Q: How can a nanobody grip a mostly helical patch that mixes aromatic rings, small nonpolar groups and charges?

A: It has to cover the nonpolar surface without stranding polar groups or crowding its own side chains. Here the patch belongs to a DNA methyltransferase, possibly a single domain of it, from the Terrabacteria group. Every structure and outcome is a computed prediction, with no binding measurements behind it.

Q: The target sequence is: MDRALAARMLEVVQDIPPGRVATYGDVAARAGSASPRFAGWVLAHLSDETTPWHRVIRADGRLVAALREEQSRRLRTEGVPVDDGRVDLAHYRLRE

The starting nanobody is: QVQLQESGGGLVQPGGSLRLSCAASGRTISDYDISWFRQAPGKEREFVATALRDDDERFYADSVQGRFTVSRDNAKNTVYLQMNSLKPEDTAVYYCAIILIRSGSGYLAYWGQGTQVTVSS

The two are predicted to dock like this:
Amino acid sequence: MDRALAARMLEVVQDIPPGRVATYGDVAARAGSASPRFAGWVLAHLSDETTPWHRVIRADGRLVAALREEQSRRLRTEGVPVDDGRVDLAHYRLRE
Amino acid sequence: QVQLQESGGGLVQPGGSLRLSCAASGRTISDYDISWFRQAPGKEREFVATALRDDDERFYADSVQGRFTVSRDNAKNTVYLQMNSLKPEDTAVYYCAIILIRSGSGYLAYWGQGTQVTVSS
Repeated sequence: MDRALAARMLEVVQDIPPGRVATYGDVAARAGSASPRFAGWVLAHLSDETTPWHRVIRADGRLVAALREEQSRRLRTEGVPVDDGRVDLAHYRLRE
Repeated sequence: QVQLQESGGGLVQPGGSLRLSCAASGRTISDYDISWFRQAPGKEREFVATALRDDDERFYADSVQGRFTVSRDNAKNTVYLQMNSLKPEDTAVYYCAIILIRSGSGYLAYWGQGTQVTVSS
């Protein structure tokens, strides 16, 4: 596995501020990768208790179904509305 | 609800091969990445390999890279772990899993029951 790329992806995730979200594609692109699927794998396997994985969502704005309740709770605490399992990416997506 | 059942474990000599199966029920594996983990006595459960859904990408722990191959057969709802050039240090209970998220030293995941692999002379 590409450990240096995984570390960069975790750094990208760590830098997402509360109140903002990124897509798996955003995480990959900022880490220098074309693989949002590897970004998903990195978060699932390599997160720790400090990793704000809840701030990373699907490109269509939907949360992961199996994590939806916990992810919604954390996002709402940070002022990010979740409506029917969806975040408004136009408003809350991490910018430059 | 998804249930995972491993099979194919056993006793094998060093240098030998085994093929493990992970059969899923309740859900189709086409919607999930499937990972293999192993746990030796007195050690923490460690990652072995992942077969991503929807593409050919596979990830391996460094300790098994080049010796193990993970594959999937969506029609049989099954993932396989082909283990070649086995070493005594590969002795462990092998689990397949769907990992949702790592938290602390543990995982929120769906786990199989495990299958024992023993590599010994």

Numbering each chain sequentially, where do they meet?

A: The target's helical W41 and H45 sit centrally, against the binder's framework residues F37 and F47. The binder's CDR3 runs across the target's A44, W53, A66 and L67, and its framework D62 forms a salt bridge with the target's R3. This design is the first parent, meaning the best so far. All mutations are in the binder.

Q: Is I99Y/G104N worth making?

A: Probably not; predicted binding falls sharply. In CDR3, I99 packs against the target's A44 and H45, while G104 grazes its E49. The candidate has no reliable docking position. Tyrosine may be too bulky at 99, though the mutations cannot be separated.

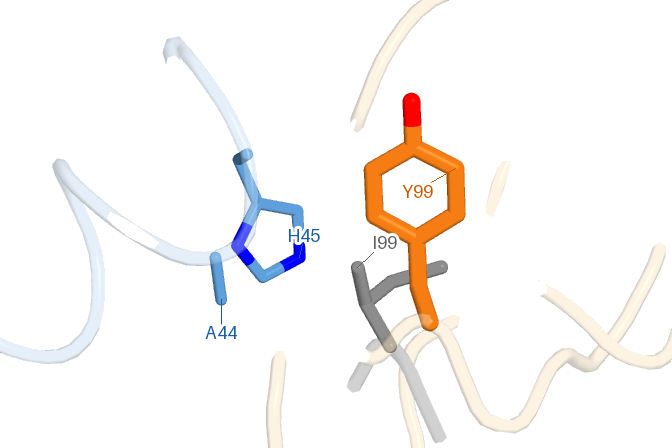
I99Y beside the target's A44 and H45, with the old side chain gray, the new one orange and target residues blue. Here and below, any dashes link polar atoms that lie close in one sampled model; the text follows the consensus of the predictions, so the two can differ.

Q: Does R53W/R102K bind better or worse than the parent?

A: Worse, by prediction. Tryptophan at 53 in CDR2 loses arginine's faint touch on the target's R37. Lysine at 102 in CDR3 keeps the backbone hydrogen bond to the target's A44 and the packing on H45, but loses contact with L46 and the hydrogen bond to S47's backbone. The binder's I99 and Y107 also shed packing, which a new bond from D62 to the target's M1 backbone apparently cannot offset.

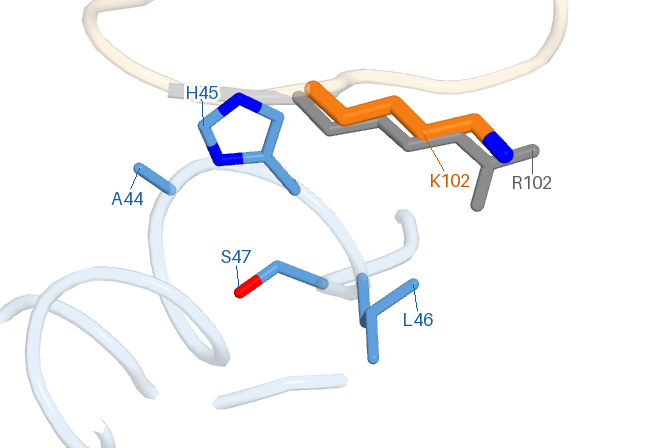
R102K with the target's A44, H45, L46 and S47.

Q: What is the binding outcome of S35L/L100V?

A: A large predicted reduction. The binder's S35, in CDR1, hydrogen-bonds to the target's H45, and L100, in CDR3, rests on the target's A66 and L67. Leucine has no hydroxyl for that bond and valine has less reach, so either could explain why no dependable complex emerges.

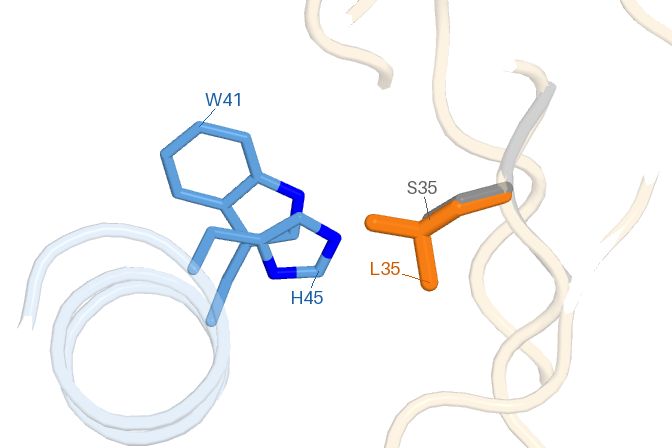
S35L laid onto the parent's pose, near the target's W41 and H45.

Q: Is F59L/G104E worth pursuing?

A: Yes, it is predicted to bind better, and it becomes the parent. Leucine at 59 in CDR2 packs on the target's F38 and W41 as phenylalanine did, so a ring seems unnecessary there. Glutamate at 104 packs against the target's E49, which glycine only brushed, but also brings like charges together. The contacts do not reveal which mutation helps.

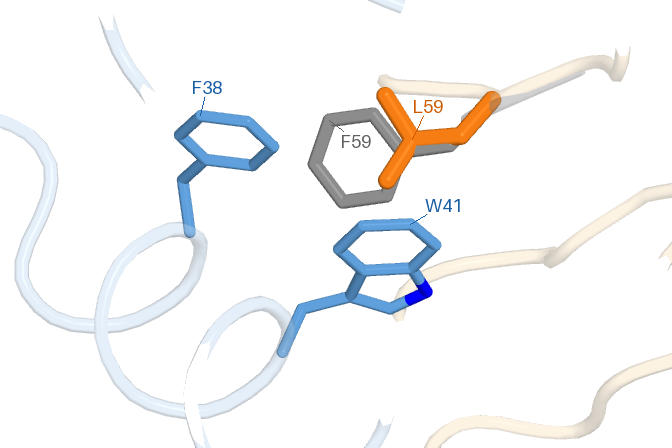
F59L against the target's F38 and W41.

Q: Would S35Y/L100I outcompete the parent?

A: No, it is expected to lose badly. No trustworthy binding arrangement is found. Tyrosine has a hydroxyl, but probably holds it too far out to reproduce serine's bond to the target's H45. Isoleucine, branching closer to the backbone than leucine, may also fit the target's A66 and L67 poorly.

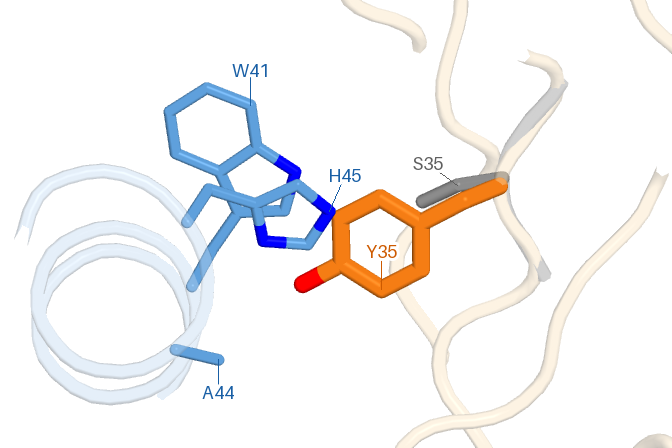
S35Y overlaid on the parent's pose, with the target's W41, A44 and H45.

Q: How about T50N/R53G? Worth it?

A: Probably not; a steep drop in binding is predicted. T50, in CDR2, both packs on and hydrogen-bonds to the target's W41, whereas asparagine only packs. Glycine at 53 removes a like charge beside the target's R37, along with the parent's packing there, and the binder's D33 gains a salt bridge to R37. Since the charges look more favorable, the lost hydrogen bond, lost packing or a looser loop are likelier causes.

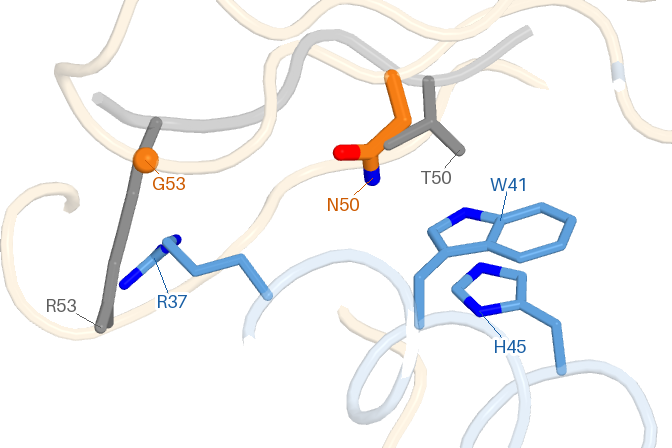
T50N and R53G with the target's R37, W41 and H45.

Q: Tell me whether T50Y/Y110D binds better or worse than the parent.

A: Much worse, the predictions say. The candidate finds no settled position on the target. A large ring probably cannot occupy threonine's place against the target's W41. Y110, in CDR3, only skims the target's A66, though a new charge there could also cost something.

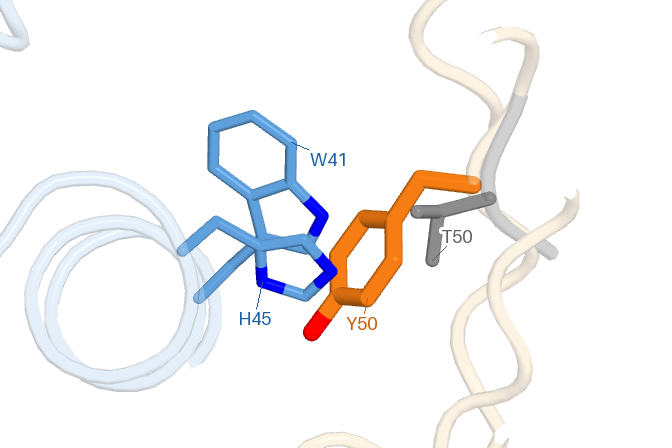
T50Y placed on the parent's pose, beside the target's W41 and H45.

Q: What does R102H/L108I do to binding?

A: It reduces it, as modelled. Histidine keeps this parent's contacts from 102 to the target's A44, H45 and S47. Isoleucine at 108 in CDR3 gives up a light touch on the target's L67, and the binder's I101 loses its packing on L67 too. Uncovering that nonpolar residue may be the cost.

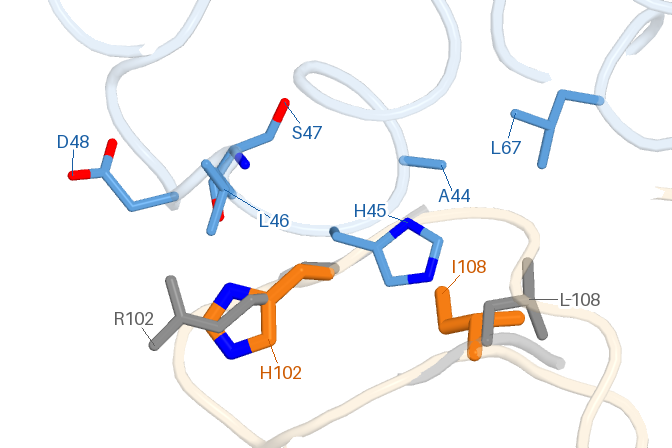
R102H and L108I with the target's A44, H45, L46, S47, D48 and L67.

Q: Is there a case for pursuing R53I/L100N?

A: No, its predicted binding is far worse. The parent's R53 lies against the target's R37, and its L100 covers the target's A66 and L67, but the candidate cannot be placed with confidence. Asparagine is near leucine's size, yet its amide would plausibly lack hydrogen-bond partners on that nonpolar surface.

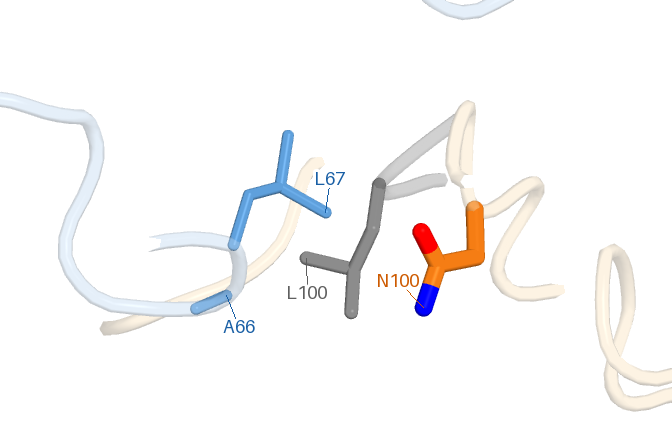
L100N next to the target's A66 and L67.

Q: Would L59G/L108D beat the parent for the target?

A: No, it is predicted to lose by a wide margin. Glycine removes the side chain covering the target's F38 and W41, and aspartate puts a charge where leucine brushed the target's L67. Both plausibly undermine nonpolar contact, and no convincing complex results.

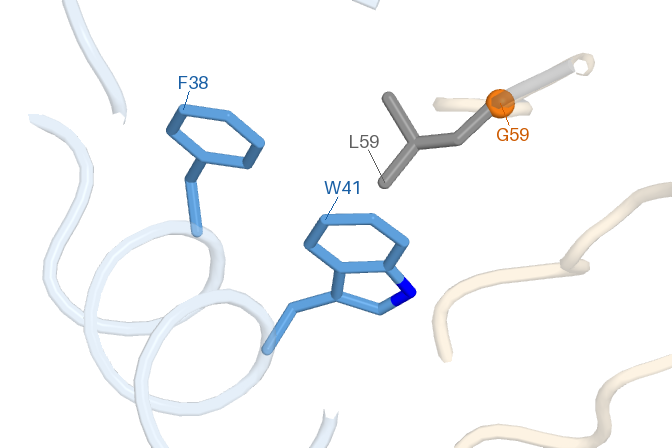
L59G superimposed on the parent's pose, with the target's F38 and W41.

Q: I'm considering D33H/L100F. Is it worthwhile?

A: Probably not; binding is predicted to fall. Phenylalanine at 100 keeps leucine's packing on the target's A66 and L67. Histidine at 33 in CDR1 grazes the target's R37, as aspartate did, and also W41, while the binder's L52 loses its packing on R37. Removing a negative charge near that arginine may matter.

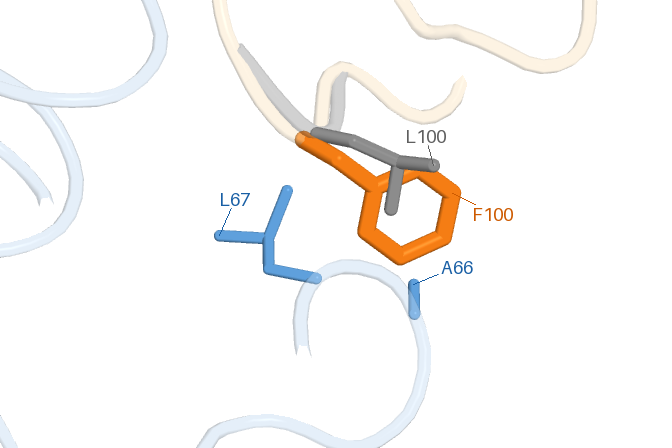
L100F against the target's A66 and L67.

Q: Does D33Y/I99H leave binding better or worse?

A: Far worse in prediction, with no reliable fit to the target. The negative charge near the target's R37 goes again, and a polar ring replaces the isoleucine lying on its A44 and H45. As with tyrosine, a ring may not suit position 99, but neither was tried alone.

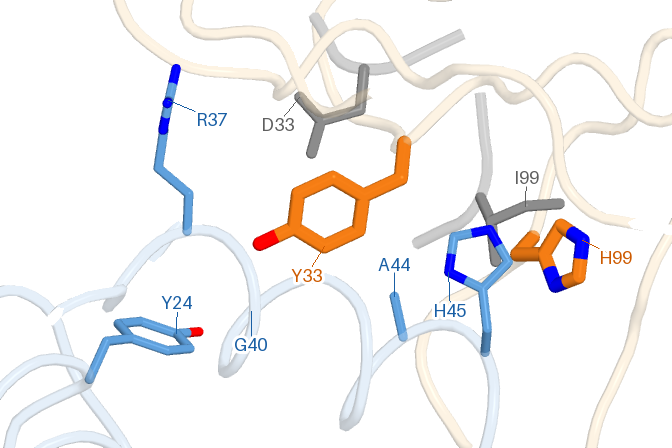
I99H and D33Y with the target's Y24, R37, G40, A44 and H45.

Q: What is the outcome of L100F/Y110S?

A: A predicted improvement, so both mutations join the parent. F100 packs on the target's A66 but not L67, and S110 loses tyrosine's slight contact with A66. The binder's E104 no longer holds its charge close to the target's E49, which may help. L100F fared worse alongside D33H, so its partner matters, but neither mutation here can claim the gain alone.

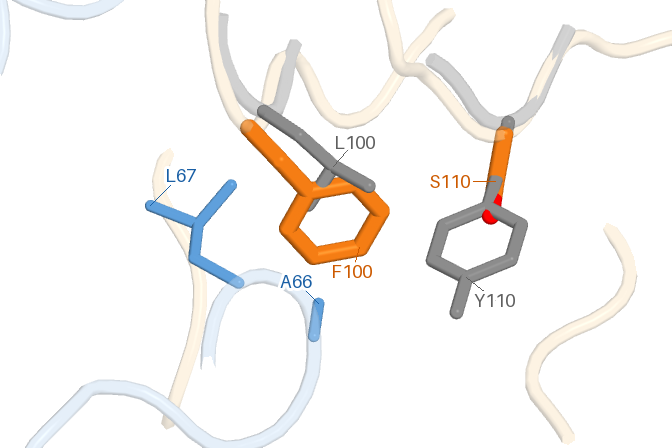
L100F and Y110S near the target's A66 and L67.

Q: Does S35I/Y107L merit pursuing?

A: No, it is expected to bind much worse, and its placement is uncertain. Isoleucine cannot make serine's hydrogen bond to the target's H45. Y107, in CDR3, only lightly touches the target's A44 and H45 in this parent. Every larger residue tried at 35 accompanies a large drop, which suggests limited room.

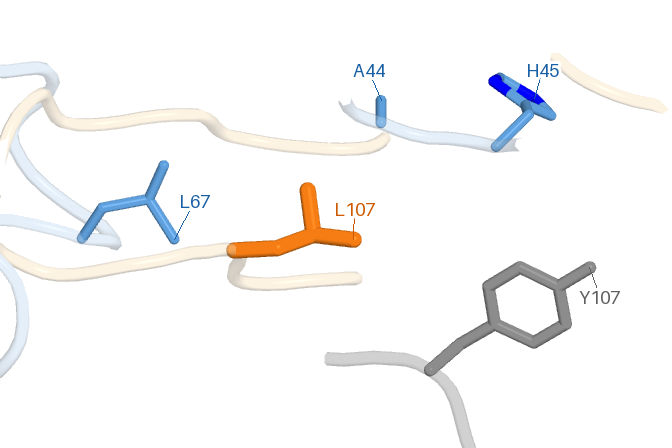
Y107L laid onto the parent's pose, with the target's A44, H45 and L67.

Q: Would T50M/F100Y outcompete the parent?

A: No, it is predicted to fall far behind, with no credible docking position. Methionine lacks the hydroxyl that bonds to the target's W41, and tyrosine adds one to the ring resting on the target's A66. Either could be responsible.

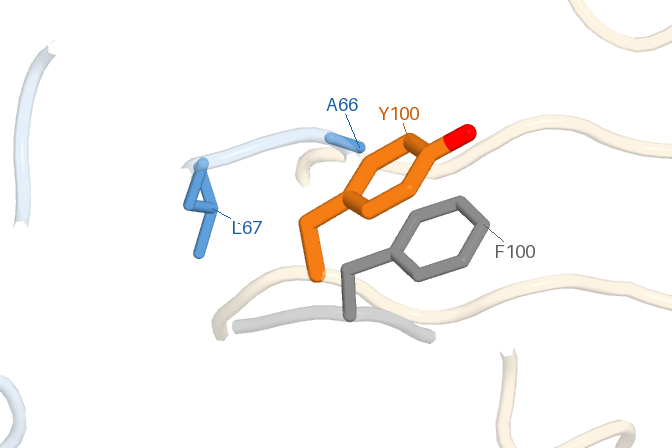
F100Y beside the target's A66 and L67.

Q: Is E57T/E104H worth a try?

A: Not for binding; no real change is expected, so the parent stays. Threonine at 57 in CDR2 loses glancing contacts with the target's S35 and F38. Histidine at 104 still packs on the target's E49 and adds a hydrogen bond to it through its own backbone, while the binder's R102 regains its bond to the target's S47 backbone. Extra hydrogen bonds evidently do not guarantee a gain.

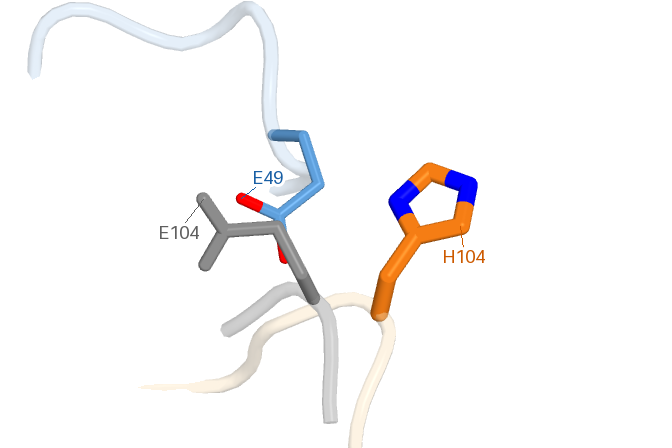
E104H with the target's E49.

Q: Tell me whether I101F/Y107N binds better or worse than the parent.

A: Much worse, as computed. I101, in CDR3, packs on the target's W53 and L67. Phenylalanine keeps W53 but trades L67 for S47, while the binder's L108 moves against L67. Asparagine at 107 loses the light contact with the target's A44 and H45. The ring may fit poorly, or Y107 may help shape the loop.

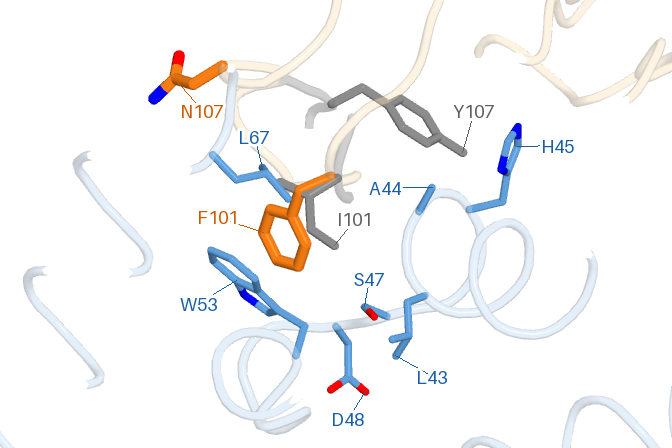
I101F and Y107N with the target's L43, A44, H45, S47, D48, W53 and L67.

Q: Which design is best overall?

A: The one carrying F59L/L100F/G104E/Y110S. It is predicted to bind better than the start, with moderate confidence in its interface.

Its sequence is: QVQLQESGGGLVQPGGSLRLSCAASGRTISDYDISWFRQAPGKEREFVATALRDDDERLYADSVQGRFTVSRDNAKNTVYLQMNSLKPEDTAVYYCAIIFIRSESGYLASWGQGTQVTVSS

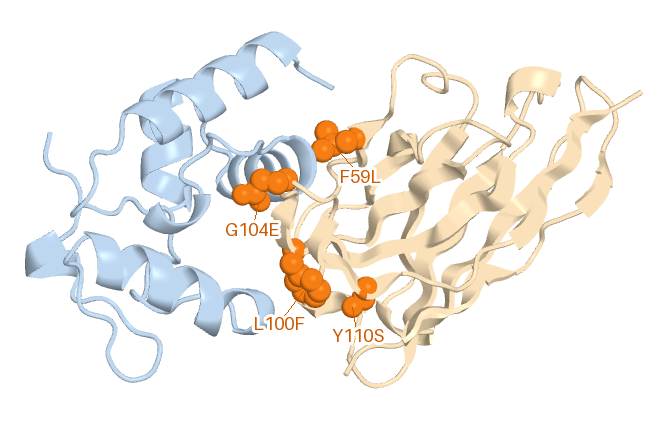
The whole final complex, with the target pale blue, the binder pale orange and side chains that differ from the start as orange spheres.

Q: What does this target want from a binder?

A: The predictions favor small hydroxyl residues, the binder's S35 and T50, hydrogen-bonding to the target's H45 and W41. Nonpolar side chains surround those rings: the binder's F37, F47, L52, L59 and I99. Further along, they favor leucine or phenylalanine at 100 against the target's A66, and isoleucine at 101 against its W53 and L67. The binder's R102 pairs backbones with the target's A44, while its D54 and D62 form salt bridges with the target's R37 and R3. Position 104 appears to accept glutamate or histidine.

The predictions argue against larger residues at 35 or 50, rings at 99 or 101, and glycine at 59. They also disfavor polar or beta-branched residues at 100, and replacing D33, R53, R102, Y107 or L108. Because every mutation came paired with another, each preference remains an inference.